Designing a nanobody against a DUF3861 protein

Our target is a DUF3861 domain-containing protein from Alphaproteobacteria: MAHTYRVTVERLEGGVPSAADEALVFQTTNHDDLFKILSAVRQKQLLAEDETAEFTIGLKLFAEVLMRHRADPPFKELFPHIGSFMKSLKR

Here is the starting nanobody, numbered sequentially along its chain: QVQLQESGGGLVQAGGSLRLSCAASGNTEGVDDMGWYRQAPGKEREFVAGIRDERTNYADSVKGRFTISRDNAKNTVYLQMNSLKPEDTAVYYCAAIRSEWWDEYWGQGTQVTVSS

In silico complex, binder last:
């Protein structure tokens, strides 16, 4: 079952959203519960706490797109390497 | 775990057709990506076709000739192979990927032989 998320990216200036830039907002669908994956990555203790969310969200959003295009260049060439990375990360 | 069972391989003349089936059983939760790979003698295993939800992907060498589909029950994937060529001769493997960490599951393979 797929999970749907809203992703918002806001440029910050002095700790507040930039008045000059609109936020990037998009919806994405992922086959995984990203919060469950976040907890799993945190438990591996590979990264600092603030890097864990950055890594997890980046990884899973990227992997979802990569899986959709695994037969198409340039994604095709990367697909097996990400698979190998995922395998080593699980351990 | 996940068990994959291929069927439908065999011997066929060039220009002919075959339909491969792959039935998945066991713990299939989170297994949304399924597909077919093939390996000819002396060559590396290569991707043939994949299906994830309603999206399909094909290797250039089979586009227009092969069609991947999924049963409504969602535990069986098919590969319809038309206009077969001797170059399609290979052991065809069903594969599935669990989305969480991209764990791969493989069937035992089914031989497809295309005679000229």

Every structure and outcome here comes from computation, so each verdict is a prediction rather than an assay result.

Round 1. We begin with D53Y in CDR2, where the binder's Asp53 hydrogen-bonds to and rests against target His31. Binding-wise, the variant is predicted to be impaired, so the starting design remains our reference, the best so far. Tyr53 reaches target Ala2 and bonds to the His31 backbone. Binder Asp32 gains a hydrogen bond to His31, but binder Arg52 loses hold of it, suggesting that the ring disturbs its neighbors.

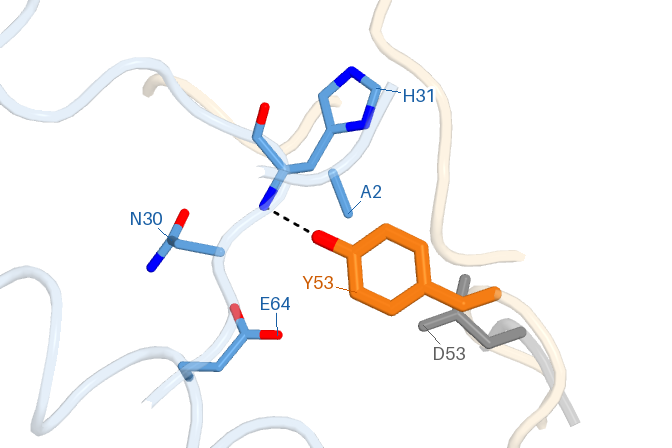
D53Y near target Ala2, His31 and Glu64, with the old side chain gray, the new one orange and target residues blue. Dashes in these pictures mark polar contacts in a single prediction; the text follows the consensus of the predictions, so the two can differ.

Round 2. Next is D33E in CDR1. The binder's Asp33 lies against target Met67 and forms a salt bridge with target Arg70. Predicted affinity improves, and this becomes the reference. Glu33 keeps both contacts, while framework Tyr37 gains a hydrogen bond to Arg70. The extra methylene may hold the arginine where both partners can reach it.

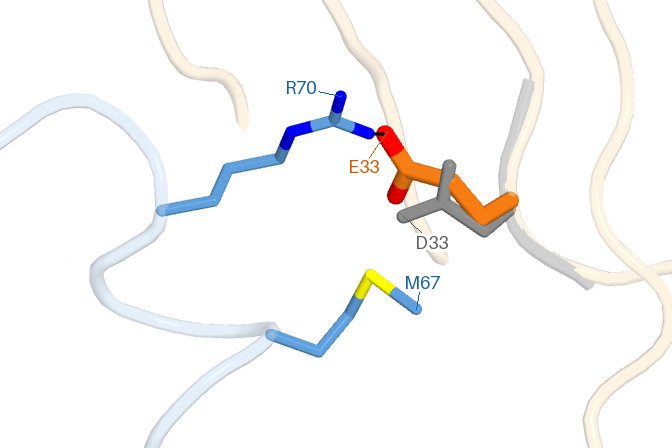
D33E with target Met67 and Arg70.

Round 3. We turn to E100P in CDR3. The binder's Glu100 touches target Ile37, and its backbone hydrogen-bonds to target Asp32 and Lys60. Taken on its own, E100P appears to disfavor binding in the model. The bond to Asp32 disappears, as does binder Ser99's backbone bond to Lys60. Proline has no amide hydrogen and restricts the backbone, which probably explains these losses.

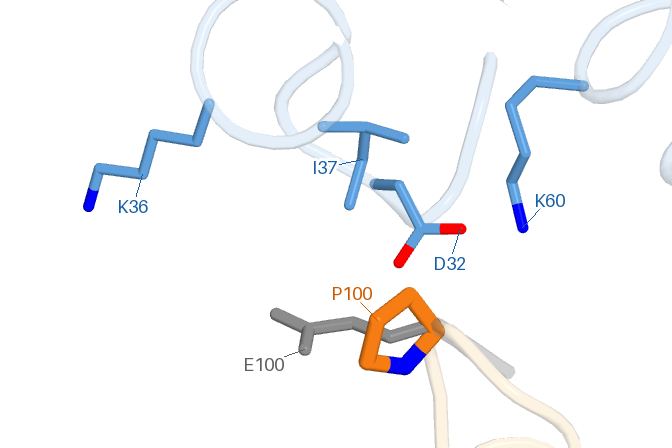
E100P with target Asp32, Ile37 and Lys60.

Round 4. Now we combine D53H, I97M and W101Y. The original residues contact, respectively, target His31, Met67, and the helical pair Leu89 and Lys90. Binding-wise, the variant is predicted to be severely impaired. No reliable arrangement of the complex emerges, so we cannot say which mutation is responsible.

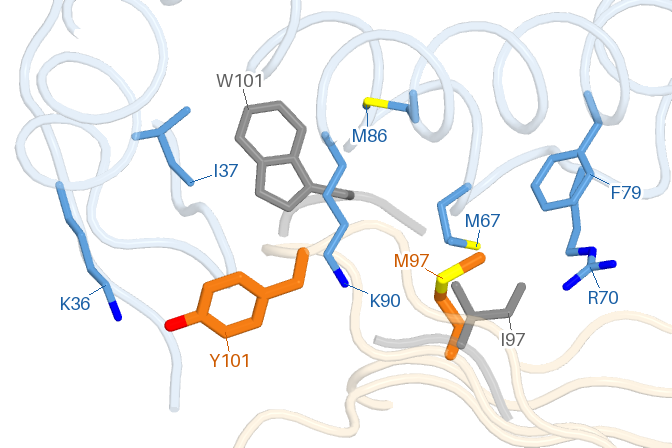
W101Y and I97M laid onto the earlier design's pose, near target Ile37, Met67 and Lys90.

Round 5. Here we make D32E, S99L and E100K. Binder Asp32 touches target His31, while Ser99 and Glu100 both hydrogen-bond to the target's Asp32 and Lys60. Predicted affinity falls far below the reference. The binder's placement becomes uncertain. A bulky leucine or a positive charge near Lys60 could be at fault, but neither is tested alone.

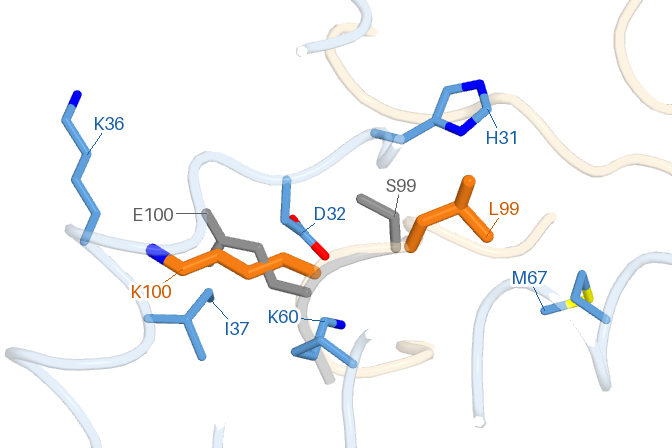
E100K and S99L near target His31, Asp32, Ile37 and Lys60.

Round 6. D53E lengthens the binder aspartate that bonds to target His31. By itself, it is predicted to disfavor binding. Glu53 preserves the hydrogen bond and packing, but binder Arg52 stops leaning on His31, and binder Asn57 leaves target Ala71. The longer reach may nudge CDR2 out of position.

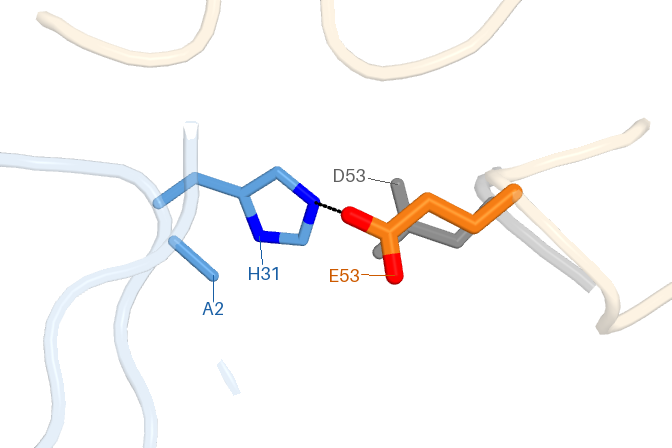
D53E with target Ala2 and His31.

Round 7. D53N swaps that same His31-bonded carboxylate for an amide of similar size. For binding, we predict a severe impairment. Asn53 only grazes the target histidine, and the hydrogen bond is gone. Together with the tyrosine and glutamate results, this suggests that the position needs both a negative charge and a short reach.

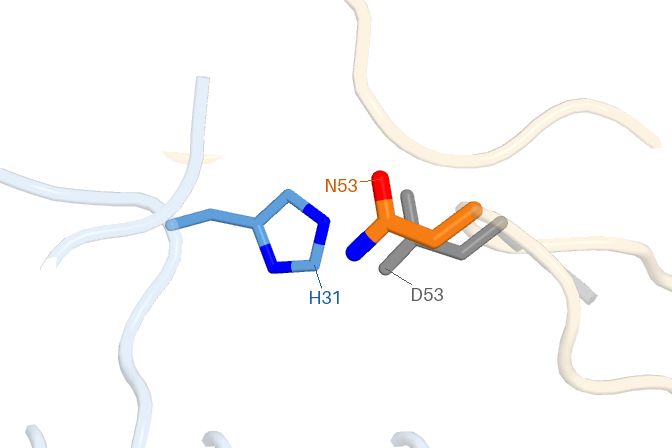
D53N with target His31.

Round 8. We try R55K, S99N and E104P. Binder Arg55 lies against target Arg68 despite their like charges, Ser99 bonds to target Asp32 and Lys60, and Glu104 pairs with target Lys87. Computed affinity is greatly diminished. The model cannot settle on a binding mode. Proline necessarily gives up the Lys87 salt bridge, but its share of the loss is unknown.

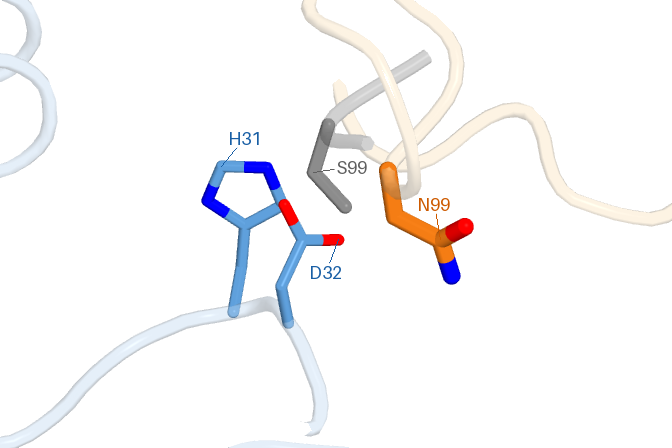
S99N near target His31 and Asp32.

Round 9. Next come R52P, R55K and E100T. Binder Arg52 bonds to target His31, touches Met67 and forms a salt bridge with Glu64. Arg55 meets target Arg68, and Glu100 contacts target Asp32, Ile37 and Lys60. Taken together, the mutations appear to disfavor binding in the model. Thr100 retains all three partners, whereas Pro52 and Lys55 merely brush the target. The thinner CDR2 contact is the likelier cause.

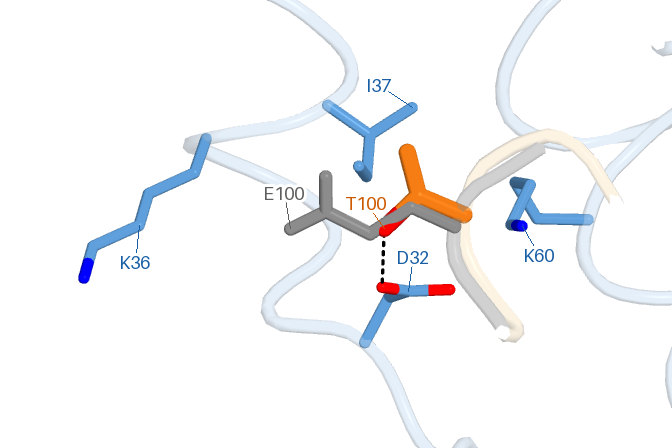
E100T with target Asp32, Ile37 and Lys60.

Round 10. D32K reverses the charge of the CDR1 residue resting on target His31. Binding-wise, the variant is expected to be badly impaired. We get no dependable structure, so contacts cannot explain it. One possibility is repulsion from the binder's own Arg52, which touches the same histidine.

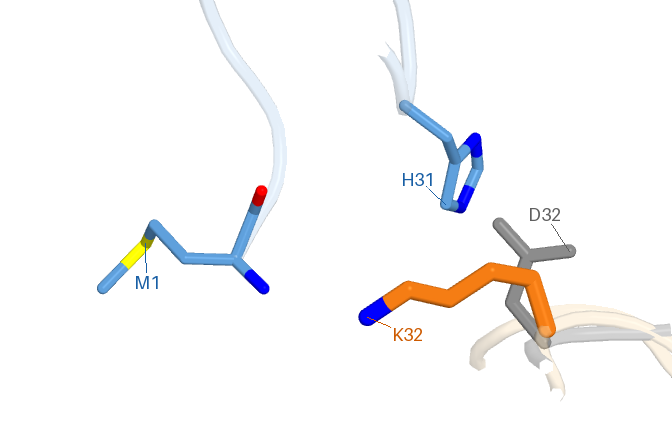
D32K near target Met1 and His31.

Round 11. Consider N57Q, W101Y and W102Y. Binder Asn57 touches target Arg70 and Ala71, and Trp101 covers target Leu89 and Lys90. Trp102 nestles among the target's helices, against Ala63, Leu66, Met67, Phe79, Ile82, Gly83 and Met86. Predicted affinity drops steeply. The docking is unresolved. A smaller, more polar ring may suit Trp102's hydrophobic pocket poorly, though the other mutations could also contribute.

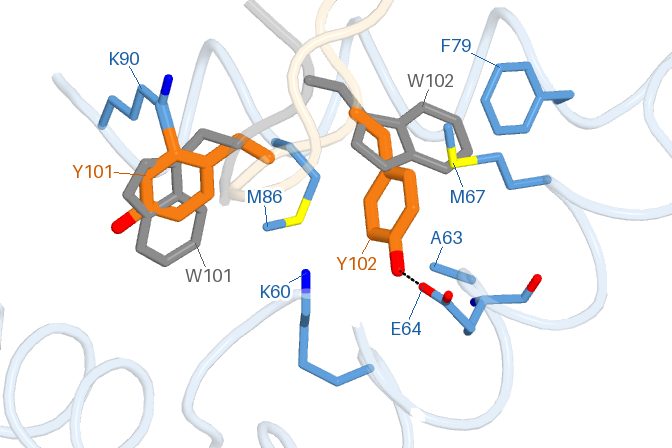
W102Y and W101Y near target Ala63, Met67, Phe79, Met86 and Lys90.

Round 12. We stay in CDR3 for I97L, S99K and D103N. Binder Ile97 touches target Met67, Ser99 bonds to target Asp32 and Lys60, and Asp103 forms a salt bridge with target Lys90. As a group, they are predicted to disfavor binding strongly. The model offers no trustworthy complex. Placing lysine near Lys60 and neutralizing Lys90's partner are both plausible costs.

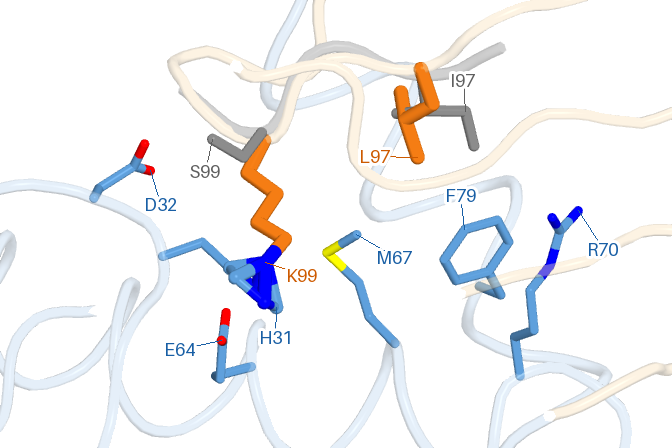
S99K and I97L near target His31, Asp32, Met67 and Phe79.

Round 13. D32E and D53N change two binder aspartates that contact target His31. Binding-wise, the pair is predicted to be heavily impaired. Glu32 extends to target Met67 but brings its charge close to target Glu64, while Asn53 again loses the hydrogen bond. D53N alone already caused a large drop, so we learn little about D32E.

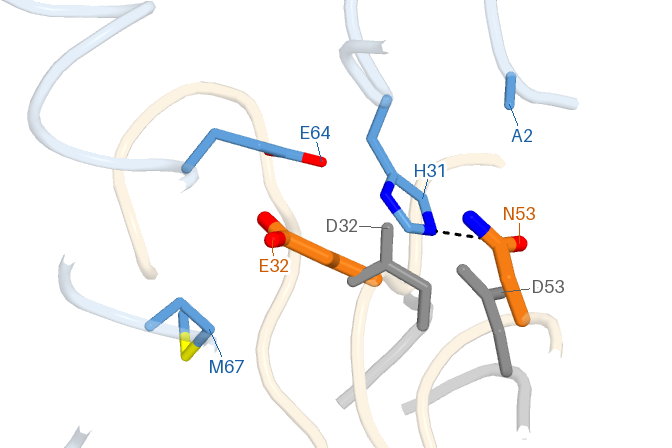
D32E and D53N with target His31, Glu64 and Met67.

Round 14. D32S and N57S shorten the binder residues touching target His31 and the target's Arg70–Ala71 loop, respectively. Modelled affinity is diminished versus the reference. Ser32 still meets His31, but Ser57 hardly reaches Arg70. Lost contact with that loop may account for the decline, although the mutations are not separated.

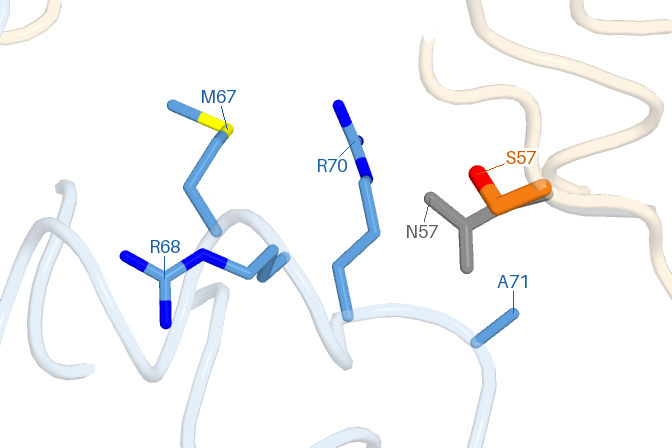
N57S near target Met67, Arg68, Arg70 and Ala71.

Round 15. I97F puts an aromatic ring where the binder's isoleucine meets target Met67. Taken on its own, it is predicted to disfavor binding strongly. Phe97 lies against target Arg70 instead, and binder Asn57 loses target Ala71. The ring is probably too bulky for the space beside Met67.

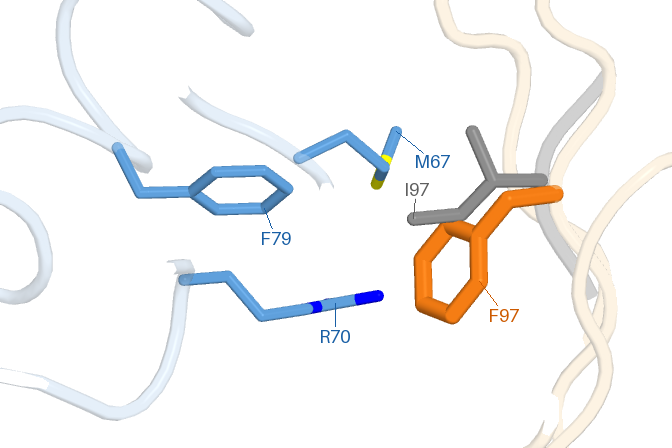
I97F with target Met67, Arg70 and Phe79.

Round 16. We pair I97L with D103F, changing the binder's contact with target Met67 and its salt bridge to target Lys90. Predicted binding is severely impaired. The binder finds no well-defined position. Round 12 altered both sites too, so we cannot tell whether side-chain shape at 97 or charge at 103 matters more.

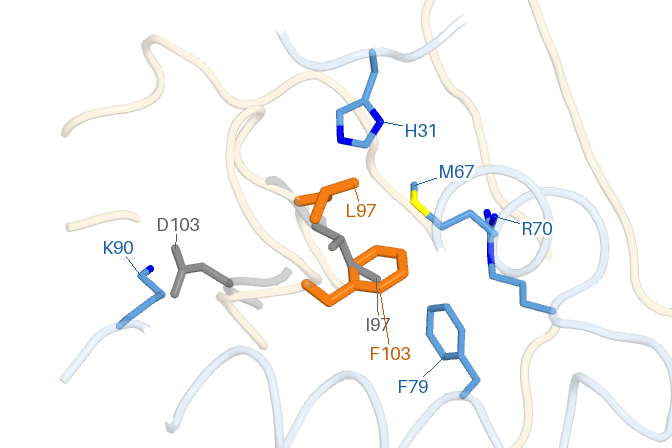
I97L and D103F near target Met67, Phe79 and Lys90.

Round 17. Now take D32M and R52M. Both original binder residues touch target His31, and Arg52 also hydrogen-bonds to it, contacts Met67 and pairs with Glu64. Predicted affinity improves greatly, giving us a new reference. Both methionines lie against His31 and Met67, and Met52 also reaches target Arg68. Flexible, nonpolar chains seem to suit this patch well enough to outweigh the lost polar bonds, though the credit belongs to the pair.

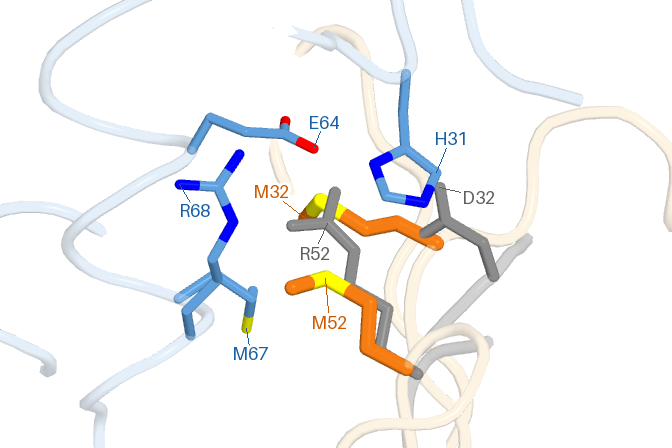
R52M and D32M with target His31, Glu64, Met67 and Arg68.

Round 18. We test Y58H, W102M and D103A. Binder Tyr58 skims target Ala71, Trp102 occupies the pocket between the helices, and Asp103 pairs with target Lys90. Together, they appear to disfavor binding in the model, so the reference stands. His58 stays peripheral, but Met102 holds only target Phe79, Ile82 and Met86. The salt bridge is gone, as are binder Glu100's backbone bonds. A less firmly anchored CDR3 is the likely explanation.

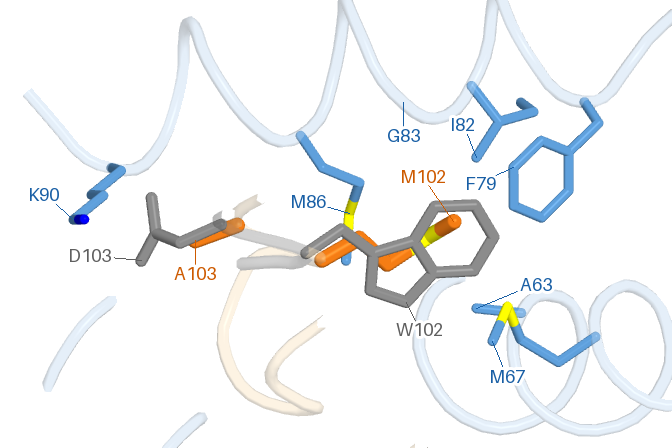
W102M and D103A with target Met67, Phe79, Ile82, Met86 and Lys90.

Round 19. Here the mutations are V31I, R55Y and S99A. Binder Val31 has no steady target contact, Arg55 lies on target Arg68, and Ser99 touches target His31 and bonds to Asp32 and Lys60. Binding-wise, the variant is predicted to be improved, and it becomes the reference. Ile31 still lacks a regular partner, and Ala99 keeps only the His31 contact. Tyr55 rests on Arg68, while binder Asn57 gains contact with target His69 and a bond to the Arg70 backbone. Removing a positive charge beside Arg68 may help, but no mutation is isolated.

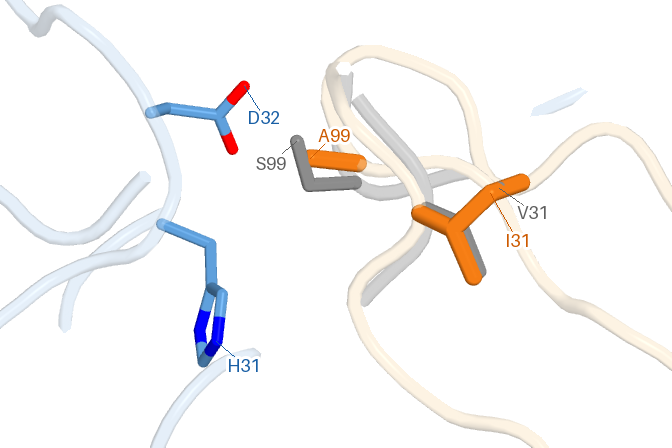
S99A and V31I, shown with target His31 and Asp32.

Our best design carries V31I, D32M, D33E, R52M, R55Y and S99A, and is predicted to bind far better than the start, with a confidently modelled interface: QVQLQESGGGLVQAGGSLRLSCAASGNTEGIMEMGWYRQAPGKEREFVAGIMDEYTNYADSVKGRFTISRDNAKNTVYLQMNSLKPEDTAVYYCAAIRAEWWDEYWGQGTQVTVSS

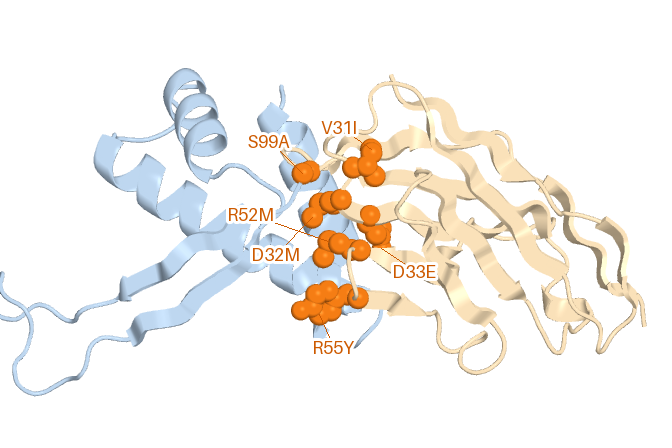
The whole final complex, target pale blue and binder pale orange, with side chains that differ from the start as orange spheres.

So what does this target want? The predictions favor a large hydrophobic anchor, binder Trp102, between its helices, supported by Trp101 against target Leu89 and Lys90 and a compact Ile97 against Met67. They favor methionines at binder positions 32 and 52, as a pair, over target His31 and Met67.

Around that core, the favored binder offers Asp53 to His31, Glu33 and Tyr37 to Arg70, and Asp103 and Glu104 to Lys90 and Lys87. Asn57 bonds along the target backbone near Arg70, and position 100 keeps its backbone free to bond with target Asp32 and Lys60. More tentatively, a neutral ring suits binder position 55 and a small residue suits 99.

The clearest things to avoid, because each is tested alone, are tyrosine, glutamate or asparagine at binder position 53, lysine at 32, phenylalanine at 97 and proline at 100. The predictions also lean against shrinking the tryptophans, enlarging residue 99 or neutralizing Asp103, although that evidence comes only from combined mutations.